# Reshaping a nanobody interface, step by step

The target is a putative glucan synthesis protein from Flavobacteriales: MDKIIDKYLDEIITLDLNSRPIKIEPEMADKNADQYQEWNKWFPIKSTVTDKELQELEKEIGYKLPDSYKSFLKHKHFYEFYIAECSFCSHPVNTWRVELMKMIFNDYPSENLIETGRIPFASWSDWGLLCFDTTLKCENFEYPIVLWDHEVYDEFQLQYENFENMMIELAQEHEEQRG

The starting binder is a 126-residue nanobody: QVQLVESGGGLVQPGGSLRLSCAASGFPEPFQRKGVMGWFRQAPGQGLEAVAAINFLFGTTYYADSVKGRFTISRDNSKNTLYLQMNSLRAEDTAVYYCAAKYSRGYFRSGNIDYWGQGTLVTVSS

Modelled complex:
Amino acid sequence: MDKIIDKYLDEIITLDLNSRPIKIEPEMADKNADQYQEWNKWFPIKSTVTDKELQELEKEIGYKLPDSYKSFLKHKHFYEFYIAECSFCSHPVNTWRVELMKMIFNDYPSENLIETGRIPFASWSDWGLLCFDTTLKCENFEYPIVLWDHEVYDEFQLQYENFENMMIELAQEHEEQRG
Amino acid sequence: QVQLVESGGGLVQPGGSLRLSCAASGFPEPFQRKGVMGWFRQAPGQGLEAVAAINFLFGTTYYADSVKGRFTISRDNSKNTLYLQMNSLRAEDTAVYYCAAKYSRGYFRSGNIDYWGQGTLVTVSS
Repeated sequence: MDKIIDKYLDEIITLDLNSRPIKIEPEMADKNADQYQEWNKWFPIKSTVTDKELQELEKEIGYKLPDSYKSFLKHKHFYEFYIAECSFCSHPVNTWRVELMKMIFNDYPSENLIETGRIPFASWSDWGLLCFDTTLKCENFEYPIVLWDHEVYDEFQLQYENFENMMIELAQEHEEQRG
Repeated sequence: QVQLVESGGGLVQPGGSLRLSCAASGFPEPFQRKGVMGWFRQAPGQGLEAVAAINFLFGTTYYADSVKGRFTISRDNSKNTLYLQMNSLRAEDTAVYYCAAKYSRGYFRSGNIDYWGQGTLVTVSS
């Protein structure tokens, strides 16, 4: 999984897609650049996420997270990261927990998602959400991943067996879109 | 200064057509490669509804079910102009239409929009 993350983060950097019109946290900023420009460049850094922080997060959301997803959160920090149709929740060094909590509880209708056992963690194709579905059978909290469409708020479509499988399939889908 | 300026609204009869334009200015070059633009509408007494969007990185287009097959979103590659071609218009399409932009990929909904236009009124009436 780490090799997949690094490959597609490096692609974002190589294609010069790593800029945003909002201030960059100092640890992720270009140290030689002035941050008062309209668009500022950011760079991924080694994740500072700890197991203690993840345990606190699990307590706050009321569900265990998959170990594969926790490994993802502990690998690299980034502002924007996507593979094929999947755009991951922003993961900045000092605000990653706030961003994920916003996605789970505030940014989308919680009565249709987290309150029914679906934990949103990414957007799909700018028009949907990917969620861990805690209501479906799995081993070791490696939940299946379902797609939720904002126009059909009570329907969830099974997309991936689990997070590790999703990452492998996203890499294949991304390479197929290249041709 | 980022600006979105809509035009092309007006009065049209049911079954008619209308083309909305959104002139975008002040966006740096990275936006041209990774931005998302689209249209929202708000009928009287209703909330904002996402109508259509186009993703610049992949060229992918999205449509609300209520407009699929009738509306076409497109972009002029040379002019930073977004279009919405609206065909087979119905009374329920009556709304103020807003051009909207996001600086990168992500779920296209009103709470996630970085830049808004001022809106243009479309009235579909006999």

Numbering is sequential along each chain, not by an antibody scheme. At one end of the site, the binder's first loop, CDR1, meets target Asp16, Leu17, Trp39 and Glu80. CDR2 lies against target Tyr82 and the Ser125–Trp127 stretch. CDR3 reaches from target Trp39 to an aromatic patch around target Tyr108, Trp127 and His150.

All structures and binding effects here are computed predictions, not measurements. Each step modifies the template, meaning the best design so far, and is compared with it. Substitutions are always in the binder.

## CDR3 and its neighbouring loops

Problem 1. Is S104F with R105T a gain-of-affinity pair?

Solution. No, predicted affinity falls sharply, so the template stays. Binder Ser104 rests on target Glu80, while binder Arg105 lies against target Tyr82 and hydrogen-bonds to Ser87 and the backbone of Ala84 and Glu85. The variant cannot be placed reliably, so its contacts are unknown.

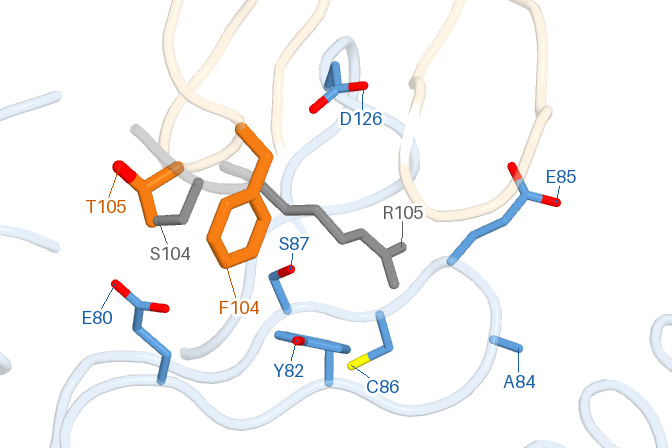
S104F and R105T, with old side chains in gray, new ones in orange, and target residues including Glu80, Tyr82 and Glu85 in blue. The close-ups each come from a single predicted structure, whose polar contacts are dashed; the text follows the consensus of the predictions, so the two can differ.

Problem 2. Pick the word for binding after P30G and R33G: stronger or weaker?

Solution. Weaker, by prediction. Binder Pro30 touches target Trp39, and binder Arg33 forms a salt bridge with target Asp16 plus hydrogen bonds to the nearby backbone. Neither glycine holds a lasting contact, and both may make CDR1 floppier.

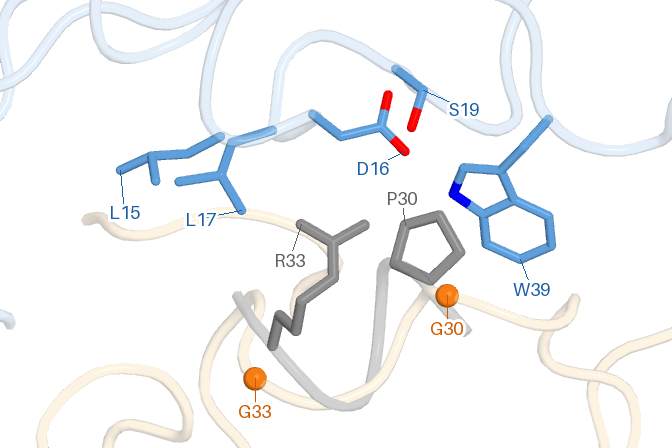
P30G and R33G beside target Asp16, Leu17 and Trp39.

Problem 3. Suppose you might order the G26Y, Y62L variant. Does it bind better or worse than the template?

Solution. Neither; predicted binding is about the same, and the template stays. Binder position 26 only grazes target Glu38 either way. Binder Leu62 gives up tyrosine's hydrogen bonds to target Ser125 and Asp126 but still touches Asp126 and Trp127, suggesting those bonds are dispensable.

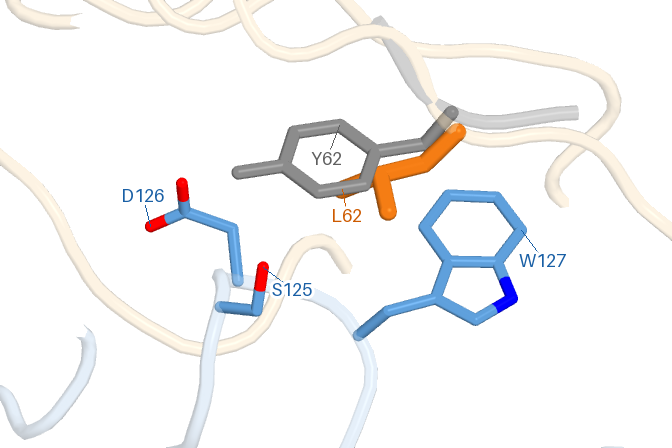
Y62L beside target Ser125, Asp126 and Trp127.

Problem 4. What consequence do V36P and Y103N have for binding?

Solution. Predicted binding weakens, and no dependable placement emerges. Binder Tyr103 hydrogen-bonds to target Arg20 and also covers Pro21, Ile22, Trp39 and Glu80, a surface asparagine is probably too small to span. Binder Val36 hardly reaches target Asp126, but proline there could distort the backbone.

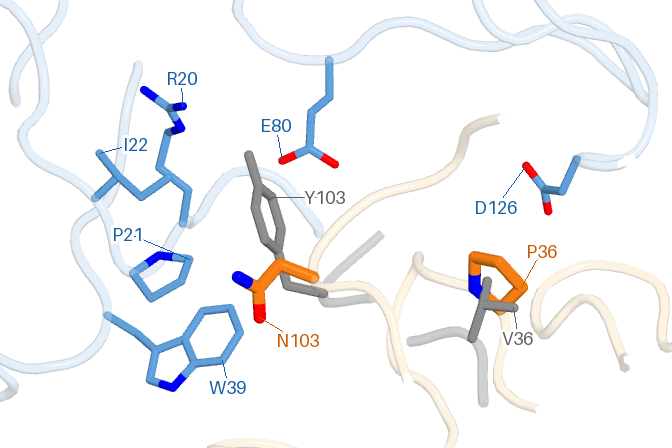
V36P and Y103N with target Arg20, Trp39, Glu80 and Asp126.

Problem 5. If the K34Y, Y107F variant were made, would it lose grip?

Solution. Yes, its grip is expected to loosen. Binder Tyr34 still touches target Leu17, but loses lysine's salt bridge to Glu80 and hydrogen bonds to the Leu17 and Ser19 backbone. Binder Phe107 retains all its aromatic-patch partners, making K34Y the likelier cause.

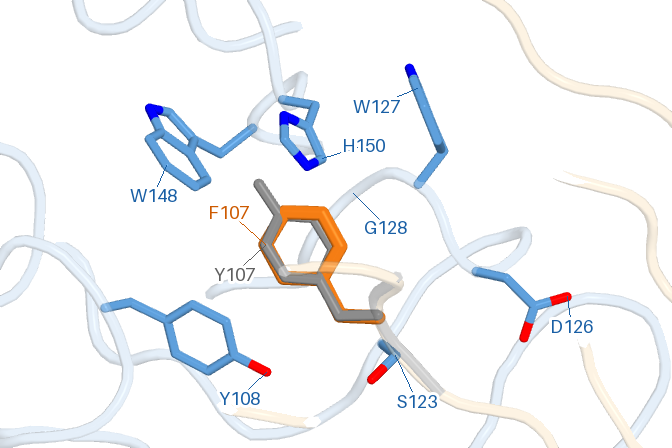
Y107F among target Tyr108, Trp127, Trp148 and His150.

Problem 6. Is S104Y with Y107M an upgrade?

Solution. No, a predicted downgrade. Binder Tyr104 stays against target Glu80, and binder Met107 keeps most of the patch but loses target Leu129. Binder Tyr103 also lets go of target Arg20, perhaps displaced by its bulkier neighbour.

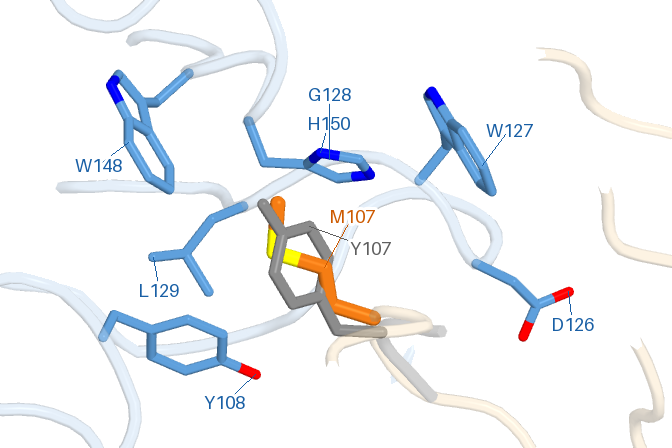
Y107M among target Tyr108, Trp127, Leu129 and His150.

Problem 7. Do R105Y and R109K bring a gain in affinity?

Solution. No, they reduce computed affinity. Binder Lys109 preserves arginine's contacts with target Asp107 and Tyr108. Binder Tyr105 keeps target Tyr82 and reaches Ser125 and Asp126, while binder Tyr62 loses hold of target Asp126. The new contacts may not repay removing a positive charge from this acidic region.

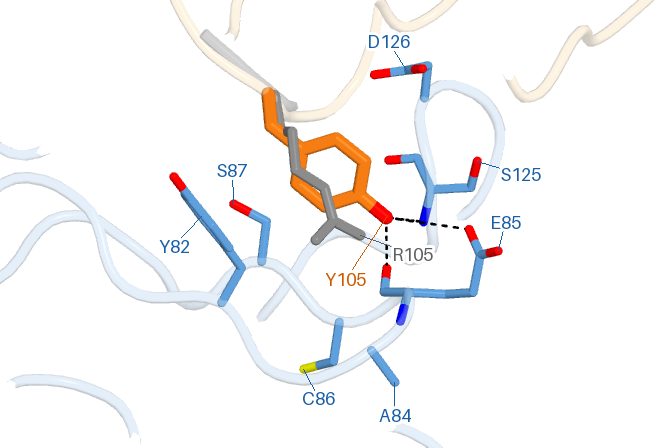
R105Y near target Tyr82, Glu85, Ser125 and Asp126.

Problem 8. Stronger or weaker: which describes binding with R33W and Y62I?

Solution. Weaker, in the model. Binder Trp33 merely brushes target Leu17, without arginine's salt bridge or hydrogen bonds. Binder Ile62 touches target Ser125 and Trp127 but loses tyrosine's hydrogen bonds. Since step 3 tolerates that loss, suspicion falls mainly on R33W.

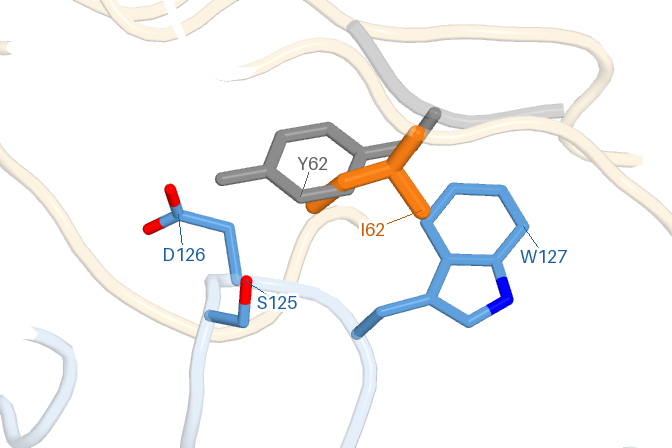
Y62I beside target Ser125, Asp126 and Trp127.

## Around target Tyr108, Tyr82 and Trp127

Problem 9. You are considering Y107F with R109M. Does this variant bind better or worse?

Solution. Better; predicted binding improves, and it becomes the template. Binder Phe107 keeps tyrosine's packing and adds a backbone hydrogen bond to target Ser123. Binder Met109 leaves target Asp107, keeps Tyr108, and gains Pro109, Trp148 and His150. A flexible, nonpolar chain plausibly suits those rings, although neither substitution is tested alone.

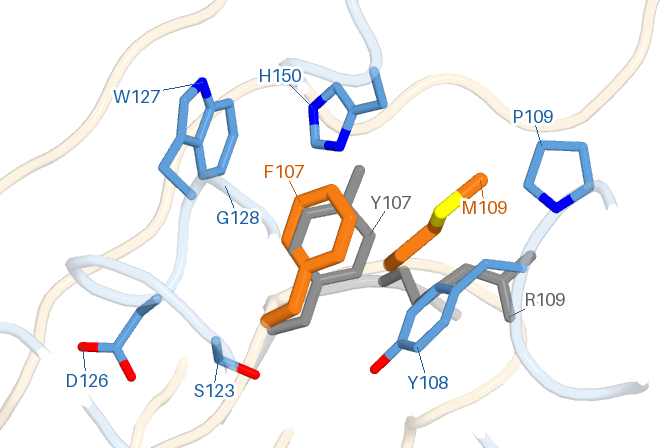
Y107F and R109M with target Tyr108, Pro109, Ser123 and His150.

Problem 10. What do L57F and R105K do to binding?

Solution. Predicted binding becomes much weaker, with no reliable bound arrangement. Binder Leu57 sits against target Leu17 and Tyr82, where phenylalanine might crowd. Binder Lys105 keeps the charge but lacks arginine's broad hydrogen-bonding tip. Either could be responsible.

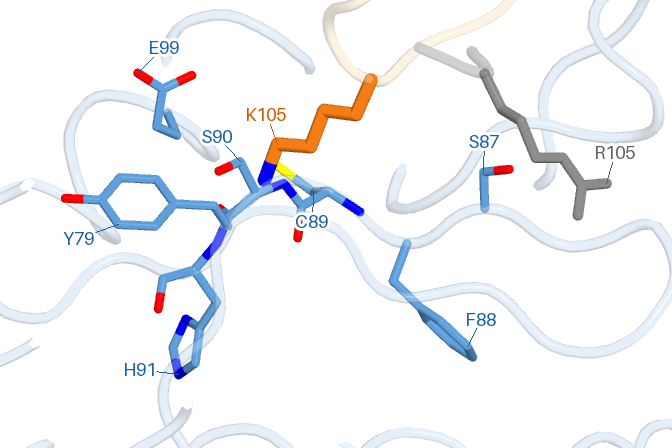
R105K, overlaid on the template's pose, near target Tyr79, Ser87 and Phe88.

Problem 11. Would Y62T loosen the binder's grip?

Solution. No, its modelled grip tightens, and Y62T joins the template. Binder Thr62 touches only target Trp127, shedding tyrosine's bonds to Ser125 and Asp126. Elsewhere, binder Arg33 regains target Leu15 and Leu17, and binder Val36 settles against target Asp126. This lone substitution earns the credit, perhaps because a compact residue lets the binder seat better.

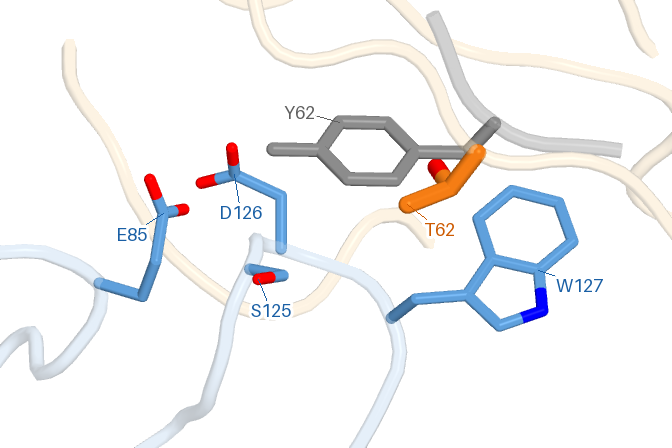
Y62T near target Ser125, Asp126 and Trp127.

Problem 12. Is L57I with F107M an upgrade?

Solution. Yes, a predicted upgrade, and both enter the template. Binder Ile57 keeps leucine's contact with target Tyr82. Binder Met107 trades target Trp148 for Ser123, and binder Met109 gains target His150. These small shifts do not clearly explain the gain. Methionine at 107 also appears in unsuccessful step 6, so accompanying residues matter.

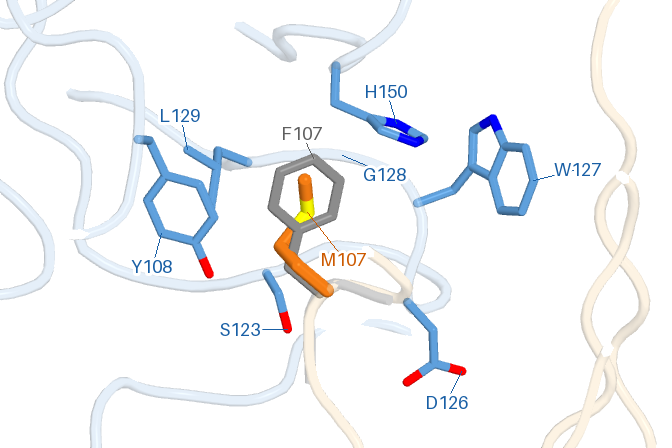
F107M among target Tyr108, Ser123, Trp127 and His150.

## From target Trp39 across to Glu85 and His150

Problem 13. Is P30M with G106Q a gain-of-affinity pair?

Solution. No, computed affinity drops greatly, and the variant's placement is uncertain. In the template, binder Pro30 rests on target Trp39, and the backbone of binder Gly106 hydrogen-bonds to target Asp126. That close approach may leave no room for glutamine, while losing proline may relax CDR1.

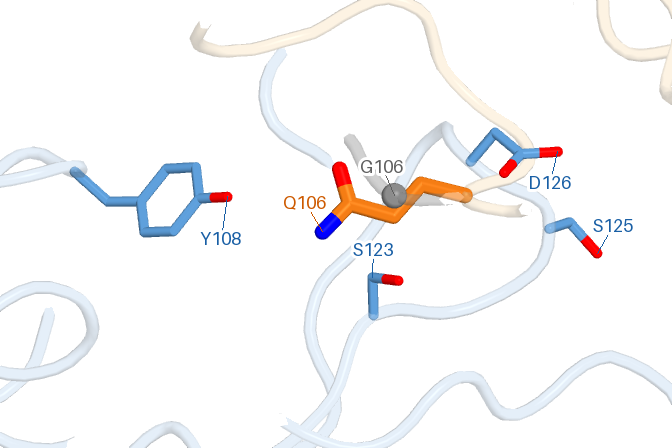
G106Q, overlaid on the template's pose, near target Tyr108, Ser123, Ser125 and Asp126.

Problem 14. Choose the word for binding with R105F and M107F: stronger or weaker?

Solution. Much weaker, by prediction. Binder Phe105 packs broadly but loses arginine's salt bridge to target Glu85 and hydrogen bond to the Ala84 backbone. Binder Phe58 also leaves target His174 and Gln177. Binder Phe107 occupies the aromatic patch, as in earlier templates, so R105F is the stronger suspect.

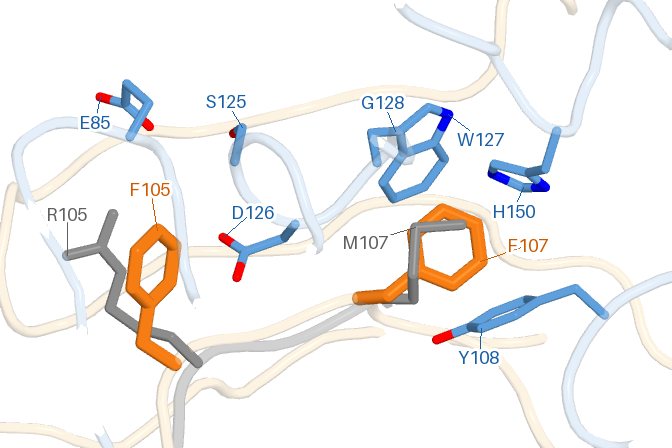
R105F and M107F with target Glu85, Tyr108, Asp126 and Trp127.

Problem 15. Before ordering T62L with M107R, should you expect better or worse binding?

Solution. Worse; predicted binding drops steeply. Binder Leu62 keeps target Trp127 and adds Ser125, while binder Arg107 gains hydrogen bonds to target His150 and the Trp127 backbone. The contacts alone do not explain the drop. Burying a charge where methionine sat may be costly, and the helpful threonine is gone.

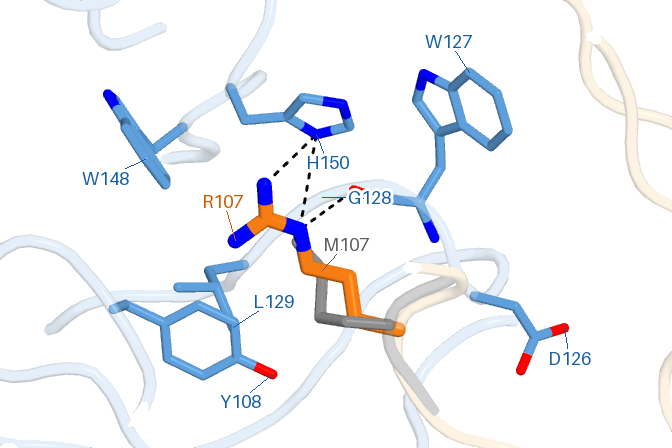
M107R among target Tyr108, Trp127, Leu129 and His150.

Problem 16. What consequence do F31P and N112G have?

Solution. Modelled binding becomes far weaker. Binder Phe31 lies against target Trp39, and binder Asn112 hydrogen-bonds to target Tyr108; neither replacement maintains a contact. Binder Pro30 also loses target Trp39, and binder Ala50 and Ala53 lose target Trp127, suggesting a wider shift.

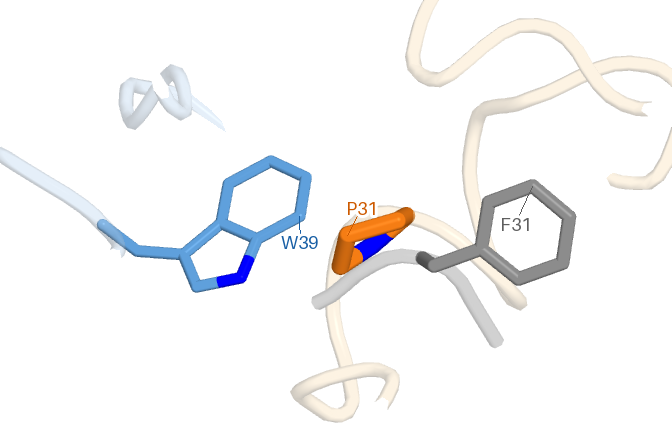
F31P beside target Trp39.

Problem 17. Would a variant carrying R33K and M107G lose grip?

Solution. Yes, its predicted grip loosens greatly. Binder Lys33 keeps target Leu17 but, despite its charge, loses the Asp16 salt bridge and the bonds to the target backbone. Binder Gly107 only skims target Tyr108 and Ser123, vacating the patch that methionine fills. Both losses probably contribute.

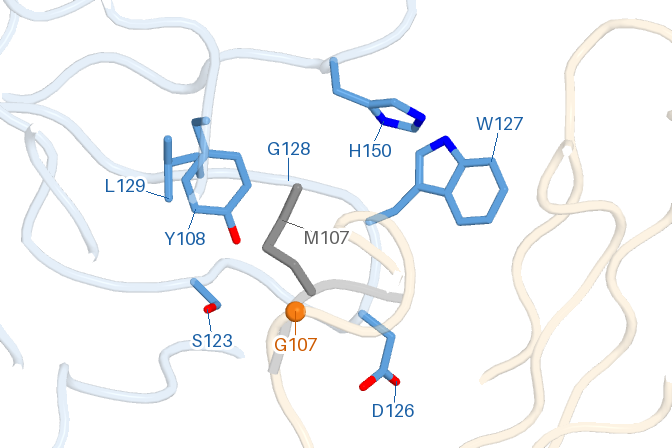
M107G with target Tyr108, Ser123, Trp127 and His150.

Problem 18. Is T60H with R105N an upgrade?

Solution. No, a computed downgrade. Binder His60 still touches target Glu85 but hydrogen-bonds to Gln177 instead. Binder Asn105 scarcely reaches target Tyr82 and loses arginine's links to Ala84 and Glu85, as might be expected of a short, neutral side chain.

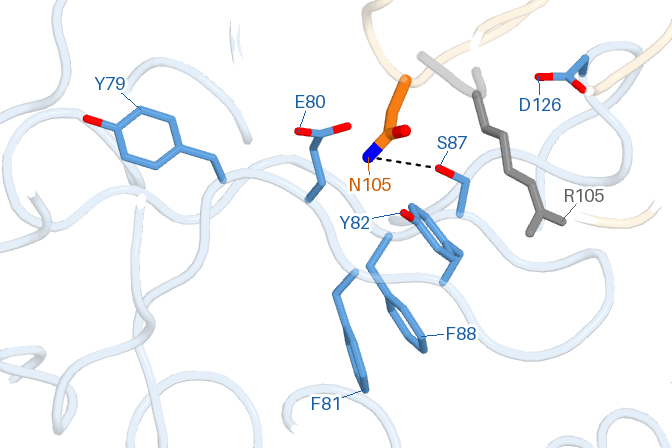
R105N near target Glu80, Tyr82, Ser87 and Phe88.

## What this target wants

The best design is the template from step 12, carrying L57I, Y62T, Y107M and R109M. It is predicted to bind far better than the starting nanobody.

Final sequence: QVQLVESGGGLVQPGGSLRLSCAASGFPEPFQRKGVMGWFRQAPGQGLEAVAAINFIFGTTTYADSVKGRFTISRDNSKNTLYLQMNSLRAEDTAVYYCAAKYSRGMFMSGNIDYWGQGTLVTVSS

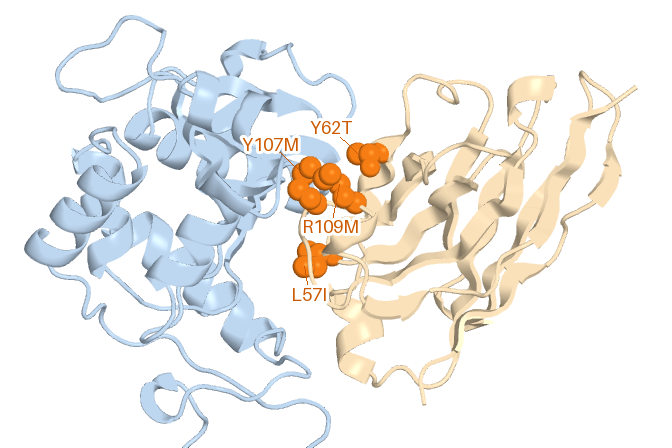
The whole final complex, with the target pale blue, the binder pale orange, and side chains that differ from the start as orange spheres.

The predictions favor uncharged, hydrophobic side chains against target Tyr108, Trp127 and His150. The best combination has methionine at binder positions 107 and 109, and phenylalanine is also workable at 107. In CDR2, they favor compact threonine at 62, the only substitution tested alone, and an aliphatic residue at 57 against target Tyr82.

Opposite the acidic residues, they favor keeping binder Arg33, Lys34 and Arg105, which pair with target Asp16, Glu80 and Glu85 respectively and also hydrogen-bond to the target backbone. They likewise favor retaining the rings of binder Pro30, Phe31 and Tyr103 around target Trp39, binder Gly106 beside target Asp126, and binder Asn112 beside target Tyr108.

The warnings come from paired substitutions, so individual blame is inferred. The predictions disfavor arginine or glycine at binder position 107, removing the rings around target Trp39, and replacing binder Arg33 or Arg105, even with lysine.